The starting design was a 117-residue nanobody (VHH) modelled against a secreted protein from Pseudomonadota. All structures were predictions, and the effect of each substitution on binding was assessed by computation rather than experiment. Residues are numbered sequentially along each chain, not by an antibody scheme.

Target sequence: MKQVVLATTFIVASSSIYAQTETEVVKPAPTVSTQAQSKFFDAINQHCGQSYQGEVTVDTPASGGFSGDLIMHVRKCSDQRIEIPFHVGDDHSRTWILTQTGSGISLKHDHRQPDGNYDQLTMYGGHTEDAGYASAQSFPVDAYSQELFIELGVPQSNTNIWQMYIHEETFTYRLIREGREFRVDFDLTEPVETPVTPWGYAD

Starting design: QVQLVESGGGLVQSGDSLRLSCTASGRNFNIYFMGWYRQAPGKRRELVADITLGGSSTYADSVKGRFTISRDNTKDTVYLQMNSLKPEDTAVYYCNALLLELLISYWGKGTQVTVSS

This is the structural model for those sequences.
């Protein structure tokens, strides 16, 4: 029994060490978005699950390419991310992705081929550079997108500013640059049937 | 940059057919919506037909059943088959390439179609 005393001492030492090492819970990094940006995000989140029909209200110079129904679907929502498919007739290639970042809000365009693969022109967009308003945010083109546009031979888009407005009865998607304005207004008072799953996404 | 060259226009009789072609040069033809527009004297330019990346086509009511748009991405070419032509189809026909994602549009110089009665 002389060796049992040594074993007891060993166990006590081990138990004391483990009992004193607490695992600290790592707190999430704080978001630094403004109150206006948080309210903007929350206002869109209130529409989660809903689909709305839109109308092109500005297209200068006229493109003529928007035929068929224009439908937004506030499809997937969280405190930090909103996914909004934008359907143009049977073209289900586009999803707007809003993300609350460490410094504001990012807008990305997820653009897919009919088989669900990524398009060459995908995940382009902008990031807020000011506080904006609870009802309106601007997303000047980001550096990733500018490099992509140069690579794809469309550098005139390197001055793009995307904008999104959220009001009680209307959601707006707007694109501007020198010599170009495009605007779609969606009627939030009249929900419509949810479209098919956007290309590259699963239910 | 994309450059568009139309061909296939001409003078025809009522009831005839024509096939317009628009060949694109430049980068990435396959990322563009392609369309045909027309402008008659004293009128605004109007959409005739367009074709999406997914292959869906839209037609003006005045040409439905008579005109067919198609594209061949291996030849960087869009076509407009025009059947049962009428005098009111007389116009300059323009090819358009649209990158809808960025609202970038290119226009051809046009090709004249004249349909006599």
């Amino acid at each position: 029994m002389k060796q049992v005393v040594l074993a007891t001492t060993f166990i006590v030492a081990s138990s004391s060490i483990y009992a004193q090492t607490e695992t600290e819970v790592v707190k999430p990094a704080p978001t630094v978005s403004t109150q206006a940006q948080s309210k903007f995000f929350d206002a869109i989140n209130q529409h989660c699950g809903q689909s709305y029909q839109g109308e092109v209200t500005v297209d200068t110079p006229a493109s003529g390419g928007f035929s068929g129904d224009l439908i937004m679907h506030v499809r997937k929502c969280s405190d930090q991310r909103i996914e909004i498919p934008f359907h143009v007739g049977d073209d289900h290639s586009r999803t707007w992705i809003l993300t609350q970042t460490g410094s504001g809000i990012s807008l990305k365009h997820d653009h897919r081929q009919p088989d669900g693969n990524y398009d060459q022109l995908t995940m382009y967009g902008g990031h807020t550079e000011d506080a904006g308003y609870a009802s309106a945010q601007s997303f000047p083109v980001d550096a990733y997108s500018q490099e992509l546009f140069i690579e794809l031979g469309v550098p005139q888009s390197n001055t793009n500013i995307w904008q999104m407005y959220i009001h009680e009865e209307t959601f707006t998607y707007r694109l501007i640059r020198e010599g170009r304005e495009f605007r779609v207004d969606f009627d939030l008072t009249e929900p419509v049937e949810t479209p098919v799953t956007p290309w590259g996404y699963a239910d | 940059q994309v450059q568009l060259v139309e061909s296939g226009g001409g003078l025809v009789q009522s009831g005839d057919s024509l096939r317009l072609s628009c060949t694109a040069s430049g980068r990435n033809f396959n990322i563009y919506f392609m369309g045909w527009y027309r402008q008659a004297p004293g009128k605004r330019r109007e959409l005739v037909a367009d074709i999406t990346l997914g292959g869906s086509s839209t037609y003006a009511d005045s040409v439905k059943g008579r005109f067919t748009i198609s594209r061949d991405n291996t030849k960087d070419t869009v076509y407009l088959q025009m059947n049962s032509l009428k005098p009111e189809d007389t116009a300059v026909y323009y090819c358009n390439a649209l990158l809808l994602e960025l609202l970038i549009s290119y226009w051809g110089k046009g090709t004249q179609v004249t349909v006599s009665s």

CDR3 made most of the interface. Its Glu101 formed a salt bridge with target Arg94 and a hydrogen bond to target His111. Binder Leu102 lay among target Leu121, Tyr124, Phe149, Val154 and Ser157, and binder Leu103 against target Phe66, Leu175, Arg180 and Phe182. Both leucines hydrogen-bonded through their backbones to target Arg177. At the edges, binder Asn28 bonded to the backbone of target Leu152, and binder Tyr37 and Asp50 to the target loop from Ser63 to Ser67. This design served as the current lead until a mutant outranked it.

## Mutant 1: positions 102 and 106

Leu102 to Tyr with Tyr106 to His sharply reduced predicted binding. The mutant could not be placed reliably, so its contacts were unknown. Tyrosine may have been too bulky and polar for the leucine's largely hydrophobic site, but the second substitution also replaced a hydrogen-bond partner of target Gln156.

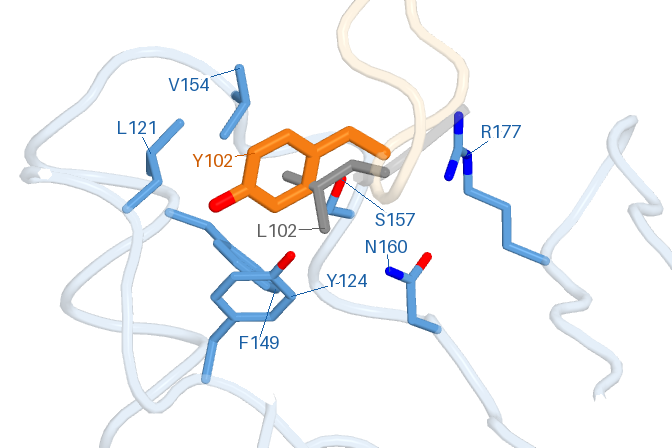
Leu102 to Tyr near target Leu121, Tyr124 and Phe149, with the old side chain gray, the new one orange and target residues blue. Throughout, dashed lines are the polar contacts of just the one model drawn; the description keeps to bonds found in a majority of the models.

## Mutant 2: positions 101, 103 and 104

With Glu101 to Thr, Leu103 to Phe and Ile104 to Ser, computed binding went down steeply. Again no dependable pose emerged. Threonine could not supply the charge that had paired with target Arg94, and serine offered little nonpolar surface to target Val154, though neither could be singled out.

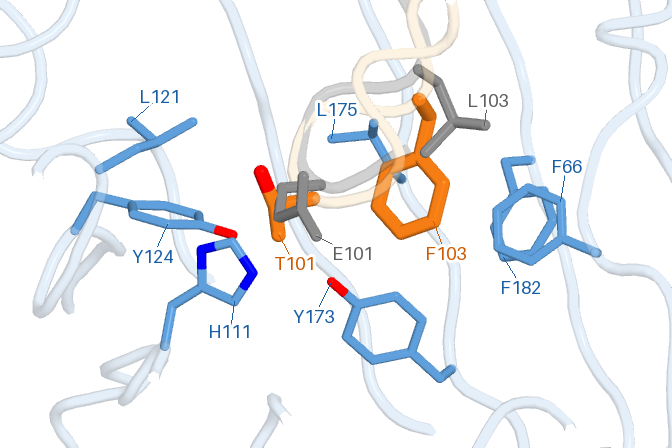
Leu103 to Phe and Glu101 to Thr, with target Phe66, His111, Leu175 and Phe182.

## Mutant 3: positions 52 and 100

Thr52 to Ser and Leu100 to Val improved predicted binding, and the pair became the current lead. Binder residue 52 had no lasting contact in either form, and valine rested against target Phe66 as leucine had. Binder Tyr37 lost its bond to the backbone of target Gly64. The contacts did not explain the gain.

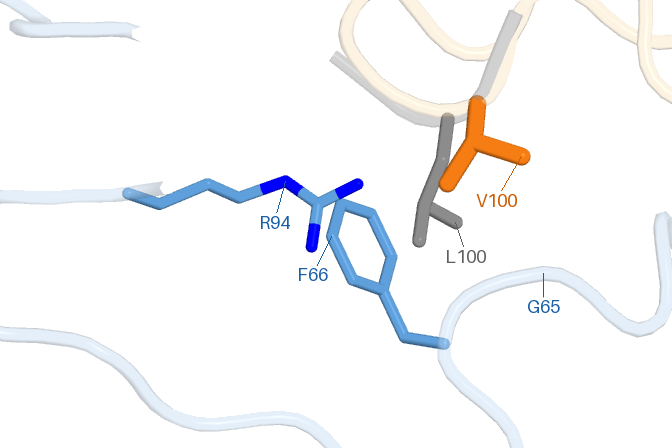
Leu100 to Val beside target Gly65, Phe66 and Arg94.

## Mutant 4: position 99

Leu99 to Tyr was predicted to weaken binding and was not kept. The ring retained contact with target Leu121 and reached target Val154, but binder Asn28 lost its hydrogen bond to target Leu152. The extra bulk may have disturbed the seating of CDR1.

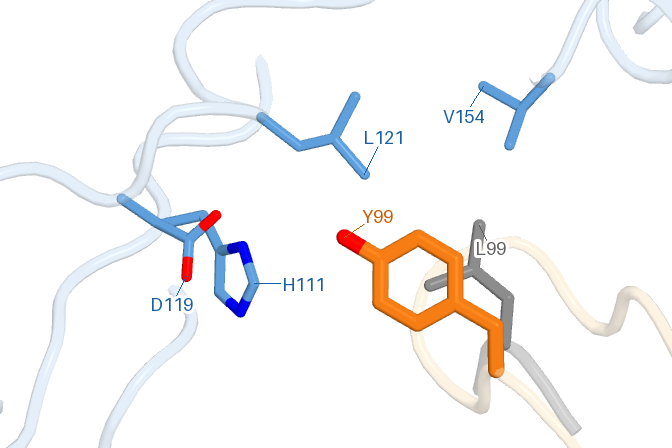
Leu99 to Tyr, with target Leu121 and Val154.

## Mutant 5: positions 27, 99 and 101

The combination of Arg27 to Trp, Leu99 to Glu and Glu101 to Trp ranked lower and was set aside. Binder Trp101 hydrogen-bonded to target Ser93 and made broad contact, but the salt bridge to target Arg94 was gone. Binder Glu99 only grazed target Leu121, and Trp27 lacked the arginine's bond to the backbone of target Glu151. The pose shifted, and the new contacts apparently did not repay the lost ones.

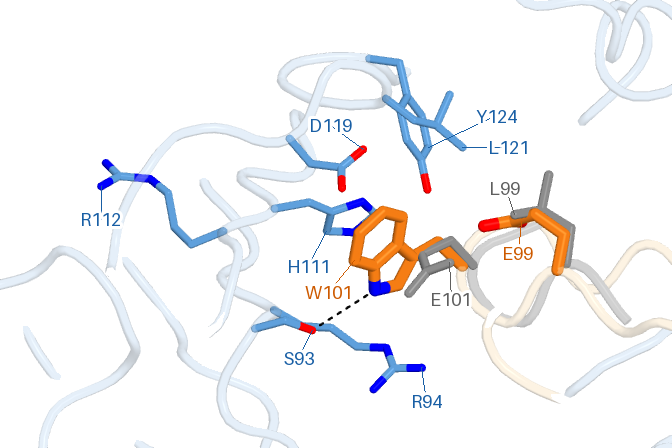
Glu101 to Trp and Leu99 to Glu, with target Ser93, Arg94, His111 and Leu121.

## Mutant 6: position 105

Ser105 to Gln was computed to be favorable and joined the current lead. Serine had only brushed target Arg180. Glutamine hydrogen-bonded to the backbone of target Ala62 and lay against target Ser63, so its longer reach probably secured this loop. Binder Arg27 also gained a bond to the backbone of target Ile150.

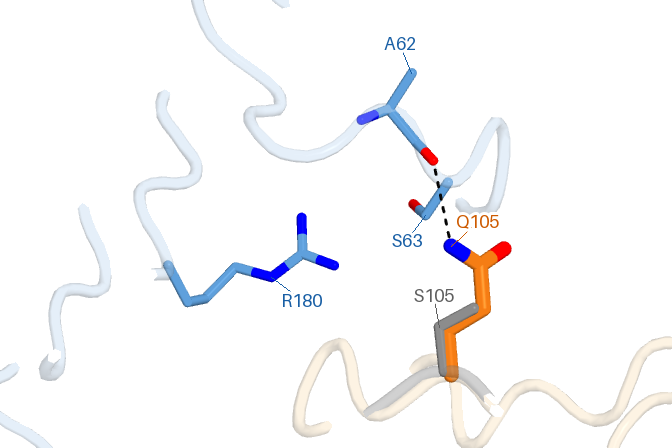
Ser105 to Gln, with target Ala62, Ser63 and Arg180.

## Mutant 7: positions 31, 98 and 103

Predicted binding was greatly reduced by Ile31 to Gly, Leu98 to Pro and Leu103 to Met, which were discarded. Binder Met103 kept the backbone bonds but no longer met target Phe66. Binder Pro98 scarcely reached target Ser63, and Gly31 lost isoleucine's faint contacts. The pose moved, possibly because proline constrained the base of CDR3.

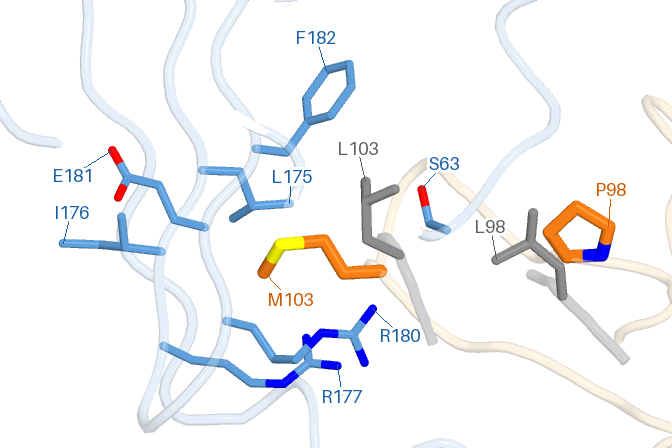
Leu103 to Met and Leu98 to Pro, with target Ser63, Leu175, Arg180 and Phe182.

## Mutant 8: positions 54, 58 and 104

Gly54 to Leu, Thr58 to Arg and Ile104 to Val raised computed binding, and all were carried forward. Neither CDR2 position had been holding a steady contact in the current lead. Now binder Leu54 leaned on target Pro114, and binder Arg58 hydrogen-bonded to target Ser67. Binder Val104 kept target Gln156 but gave up Val154. The longer CDR2 side chains plausibly widened the interface, although no substitution was tested alone.

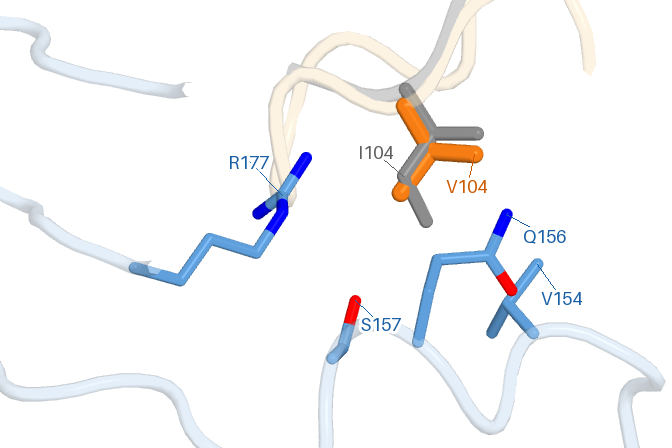
Ile104 to Val near target Val154 and Gln156.

## Mutant 9: positions 31, 58 and 98

Ile31 to Thr, Arg58 to Pro and Leu98 to Met together ranked far lower, leaving the current lead in place. Proline could not make the arginine's bond to target Ser67, and binder Thr31 made no lasting contact. Binder Met98 still touched target Ser63, but Gln105 lost its hold on that loop and Asn28 its bond to target Leu152. Several peripheral anchors seemed to have loosened at once.

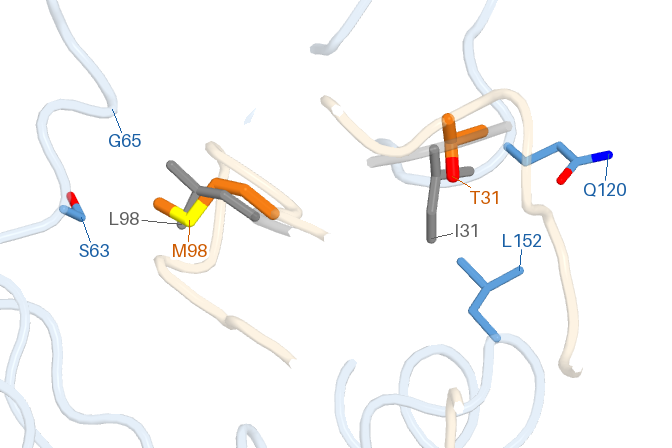
Leu98 to Met and Ile31 to Thr, with target Ser63, Gln120 and Leu152.

## Mutant 10: positions 28 and 99

Asn28 to Gln with Leu99 to Phe was computed to be strongly unfavorable and was dropped. Glutamine, one methylene longer, only skimmed target Leu152 and lost the backbone hydrogen bond. Binder Phe99 met target Leu121 and Val154, as leucine had in the current lead, while binder Leu54 and Val104 lost their contacts. As with tyrosine, a ring at 99 brought no evident benefit.

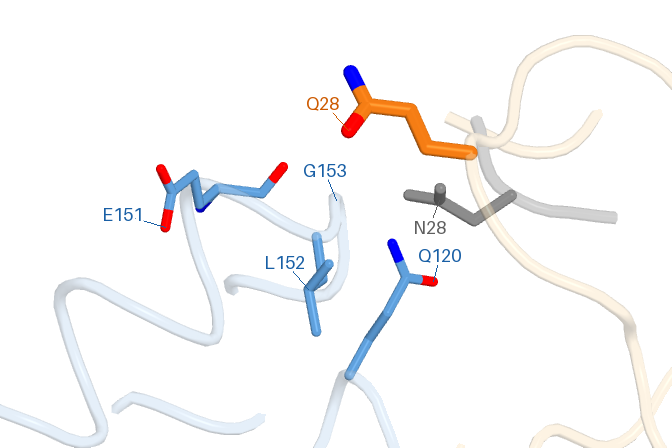
Asn28 to Gln, with target Gln120, Glu151 and Leu152.

## Mutant 11: positions 28 and 105

Asn28 to Gln, this time with Gln105 to Asp, was predicted to weaken binding greatly, and neither was retained. Binder Gln28 bonded to target Gln120 instead of Leu152. Binder Asp105 traded the contacts with target Ala62 and Ser63 for a salt bridge to target Arg180. Bonds to the target backbone appeared to be worth more here than the new side-chain pairings.

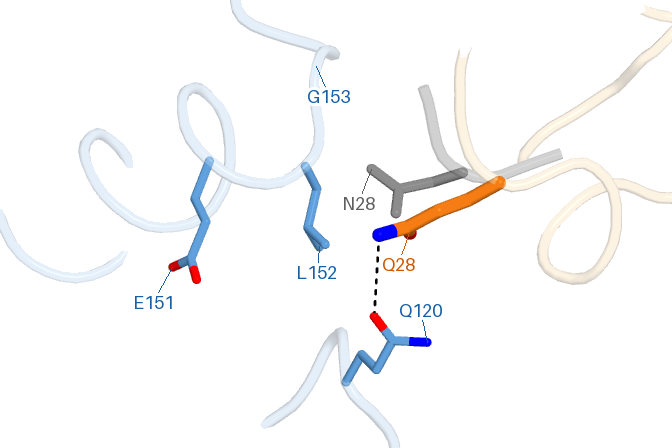
Asn28 to Gln, shown with target Gln120, Leu152 and Gly153.

## Mutant 12: positions 102 and 103

Computed binding fell far below the current lead with Leu102 to Phe and Leu103 to Asp. No trustworthy pose was found. Aspartate would have put a charge against target Phe66, Leu175 and Phe182, a likely burial penalty, and phenylalanine may have crowded the neighboring site.

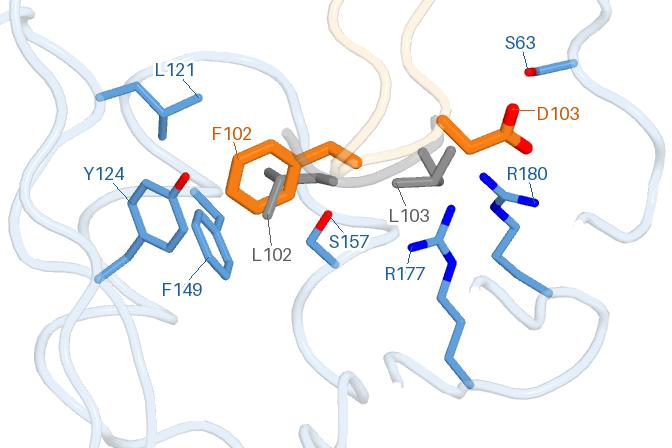
Leu102 to Phe and Leu103 to Asp, with target Tyr124, Phe149, Arg177 and Arg180.

## Mutant 13: positions 102 and 104

Leu102 to Ile and Val104 to His reduced predicted binding by a wide margin and were not adopted. Isoleucine kept target Phe149 and touched Val154, but lost Leu121 and Tyr124. Binder His104 added hydrogen bonds to target Ser157 and Arg177. Isoleucine branches nearer the backbone and perhaps filled the site poorly, though histidine may also have contributed.

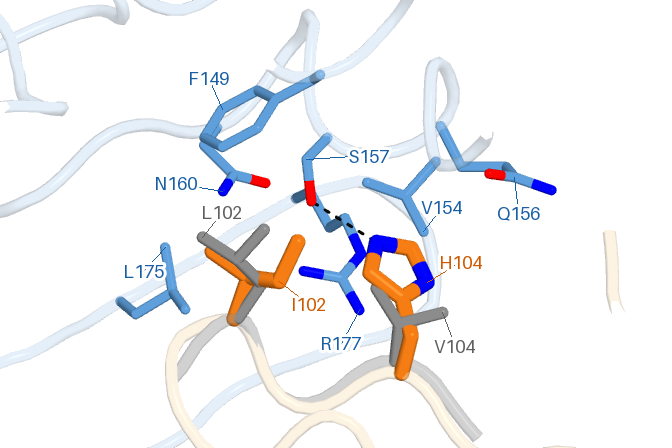
Leu102 to Ile and Val104 to His, with target Phe149, Gln156, Ser157 and Arg177.

## Mutant 14: positions 31 and 53

Ile31 to Leu with Leu53 to Ser ranked higher and became the current lead. Leucine settled against target Gln120, which isoleucine had hardly reached, while binder residue 53 had no steady contact before or after. Binder Asn30 gained a hydrogen bond to target Gln120, and binder Leu54 extended to target Trp199. Closer seating of CDR1 and CDR2 may explain the gain.

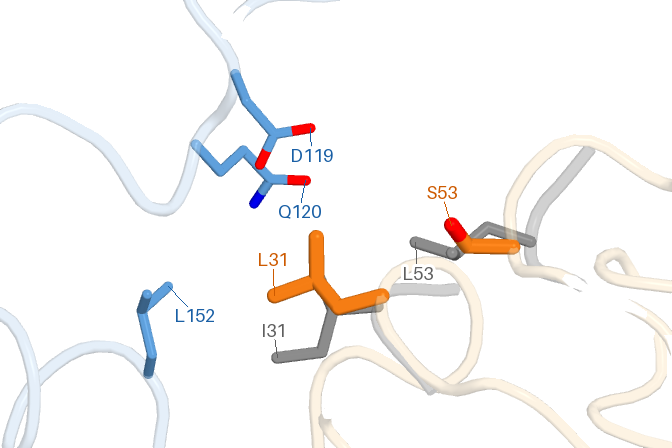
Ile31 to Leu and Leu53 to Ser, with target Asp119, Gln120 and Leu152.

## Mutant 15: positions 54 and 103

For Leu54 to Glu with Leu103 to Trp, computed binding went down, so the current lead stood. Binder Trp103 kept the leucine's contacts and added target Tyr173. Binder Glu54 still touched target Pro114 but lost Trp199. Either a charge beside that nonpolar patch or crowding by the large ring could have been responsible.

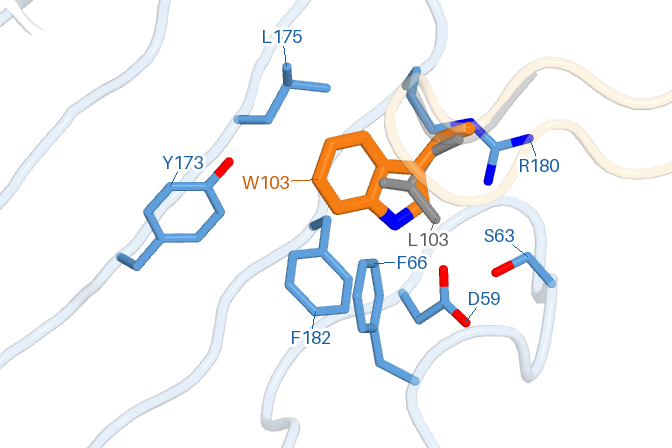
Leu103 to Trp among target Phe66, Tyr173, Leu175 and Phe182.

## The final design

Mutant 14 was the best overall, with a confidently modelled interface and predicted binding far above the start. It carried Ile31 to Leu, Thr52 to Ser, Leu53 to Ser, Gly54 to Leu, Thr58 to Arg, Leu100 to Val, Ile104 to Val and Ser105 to Gln.

Final sequence: QVQLVESGGGLVQSGDSLRLSCTASGRNFNLYFMGWYRQAPGKRRELVADISSLGSSRYADSVKGRFTISRDNTKDTVYLQMNSLKPEDTAVYYCNALLVELLVQYWGKGTQVTVSS

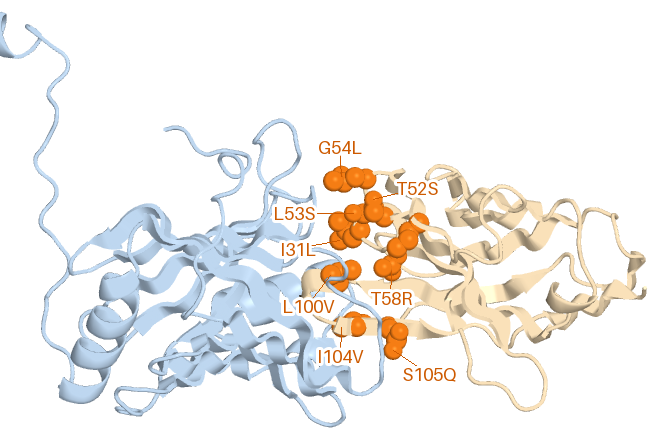
The final complex, with the target pale blue, the binder pale orange and side chains that differ from the start as orange spheres.

## What the predictions favored

The predictions favored a CDR3 core with an acid at binder position 101, facing target Arg94 and His111, and leucines at 102 and 103, filling the hydrophobic sites around target Phe149 and Phe182. Every mutant that altered this core ranked lower, although each carried multiple substitutions.

Around the core, they favored moderately sized aliphatic side chains: binder Leu99 against target Leu121, Val100 against Phe66, Leu31 against Gln120, and Leu54 against Pro114 and Trp199. Polar binder residues needed suitable reach, with Asn28 bonding to the backbone of target Leu152, Gln105 to that of target Ala62, and Arg58 to target Ser67.

The predictions disfavored mutants with aromatic rings at binder positions 99 and 101 to 103, acids at 54, 99, 103 or 105, or proline at 58 or 98. Extra contacts were no guarantee of better predicted binding, especially when they displaced an existing anchor.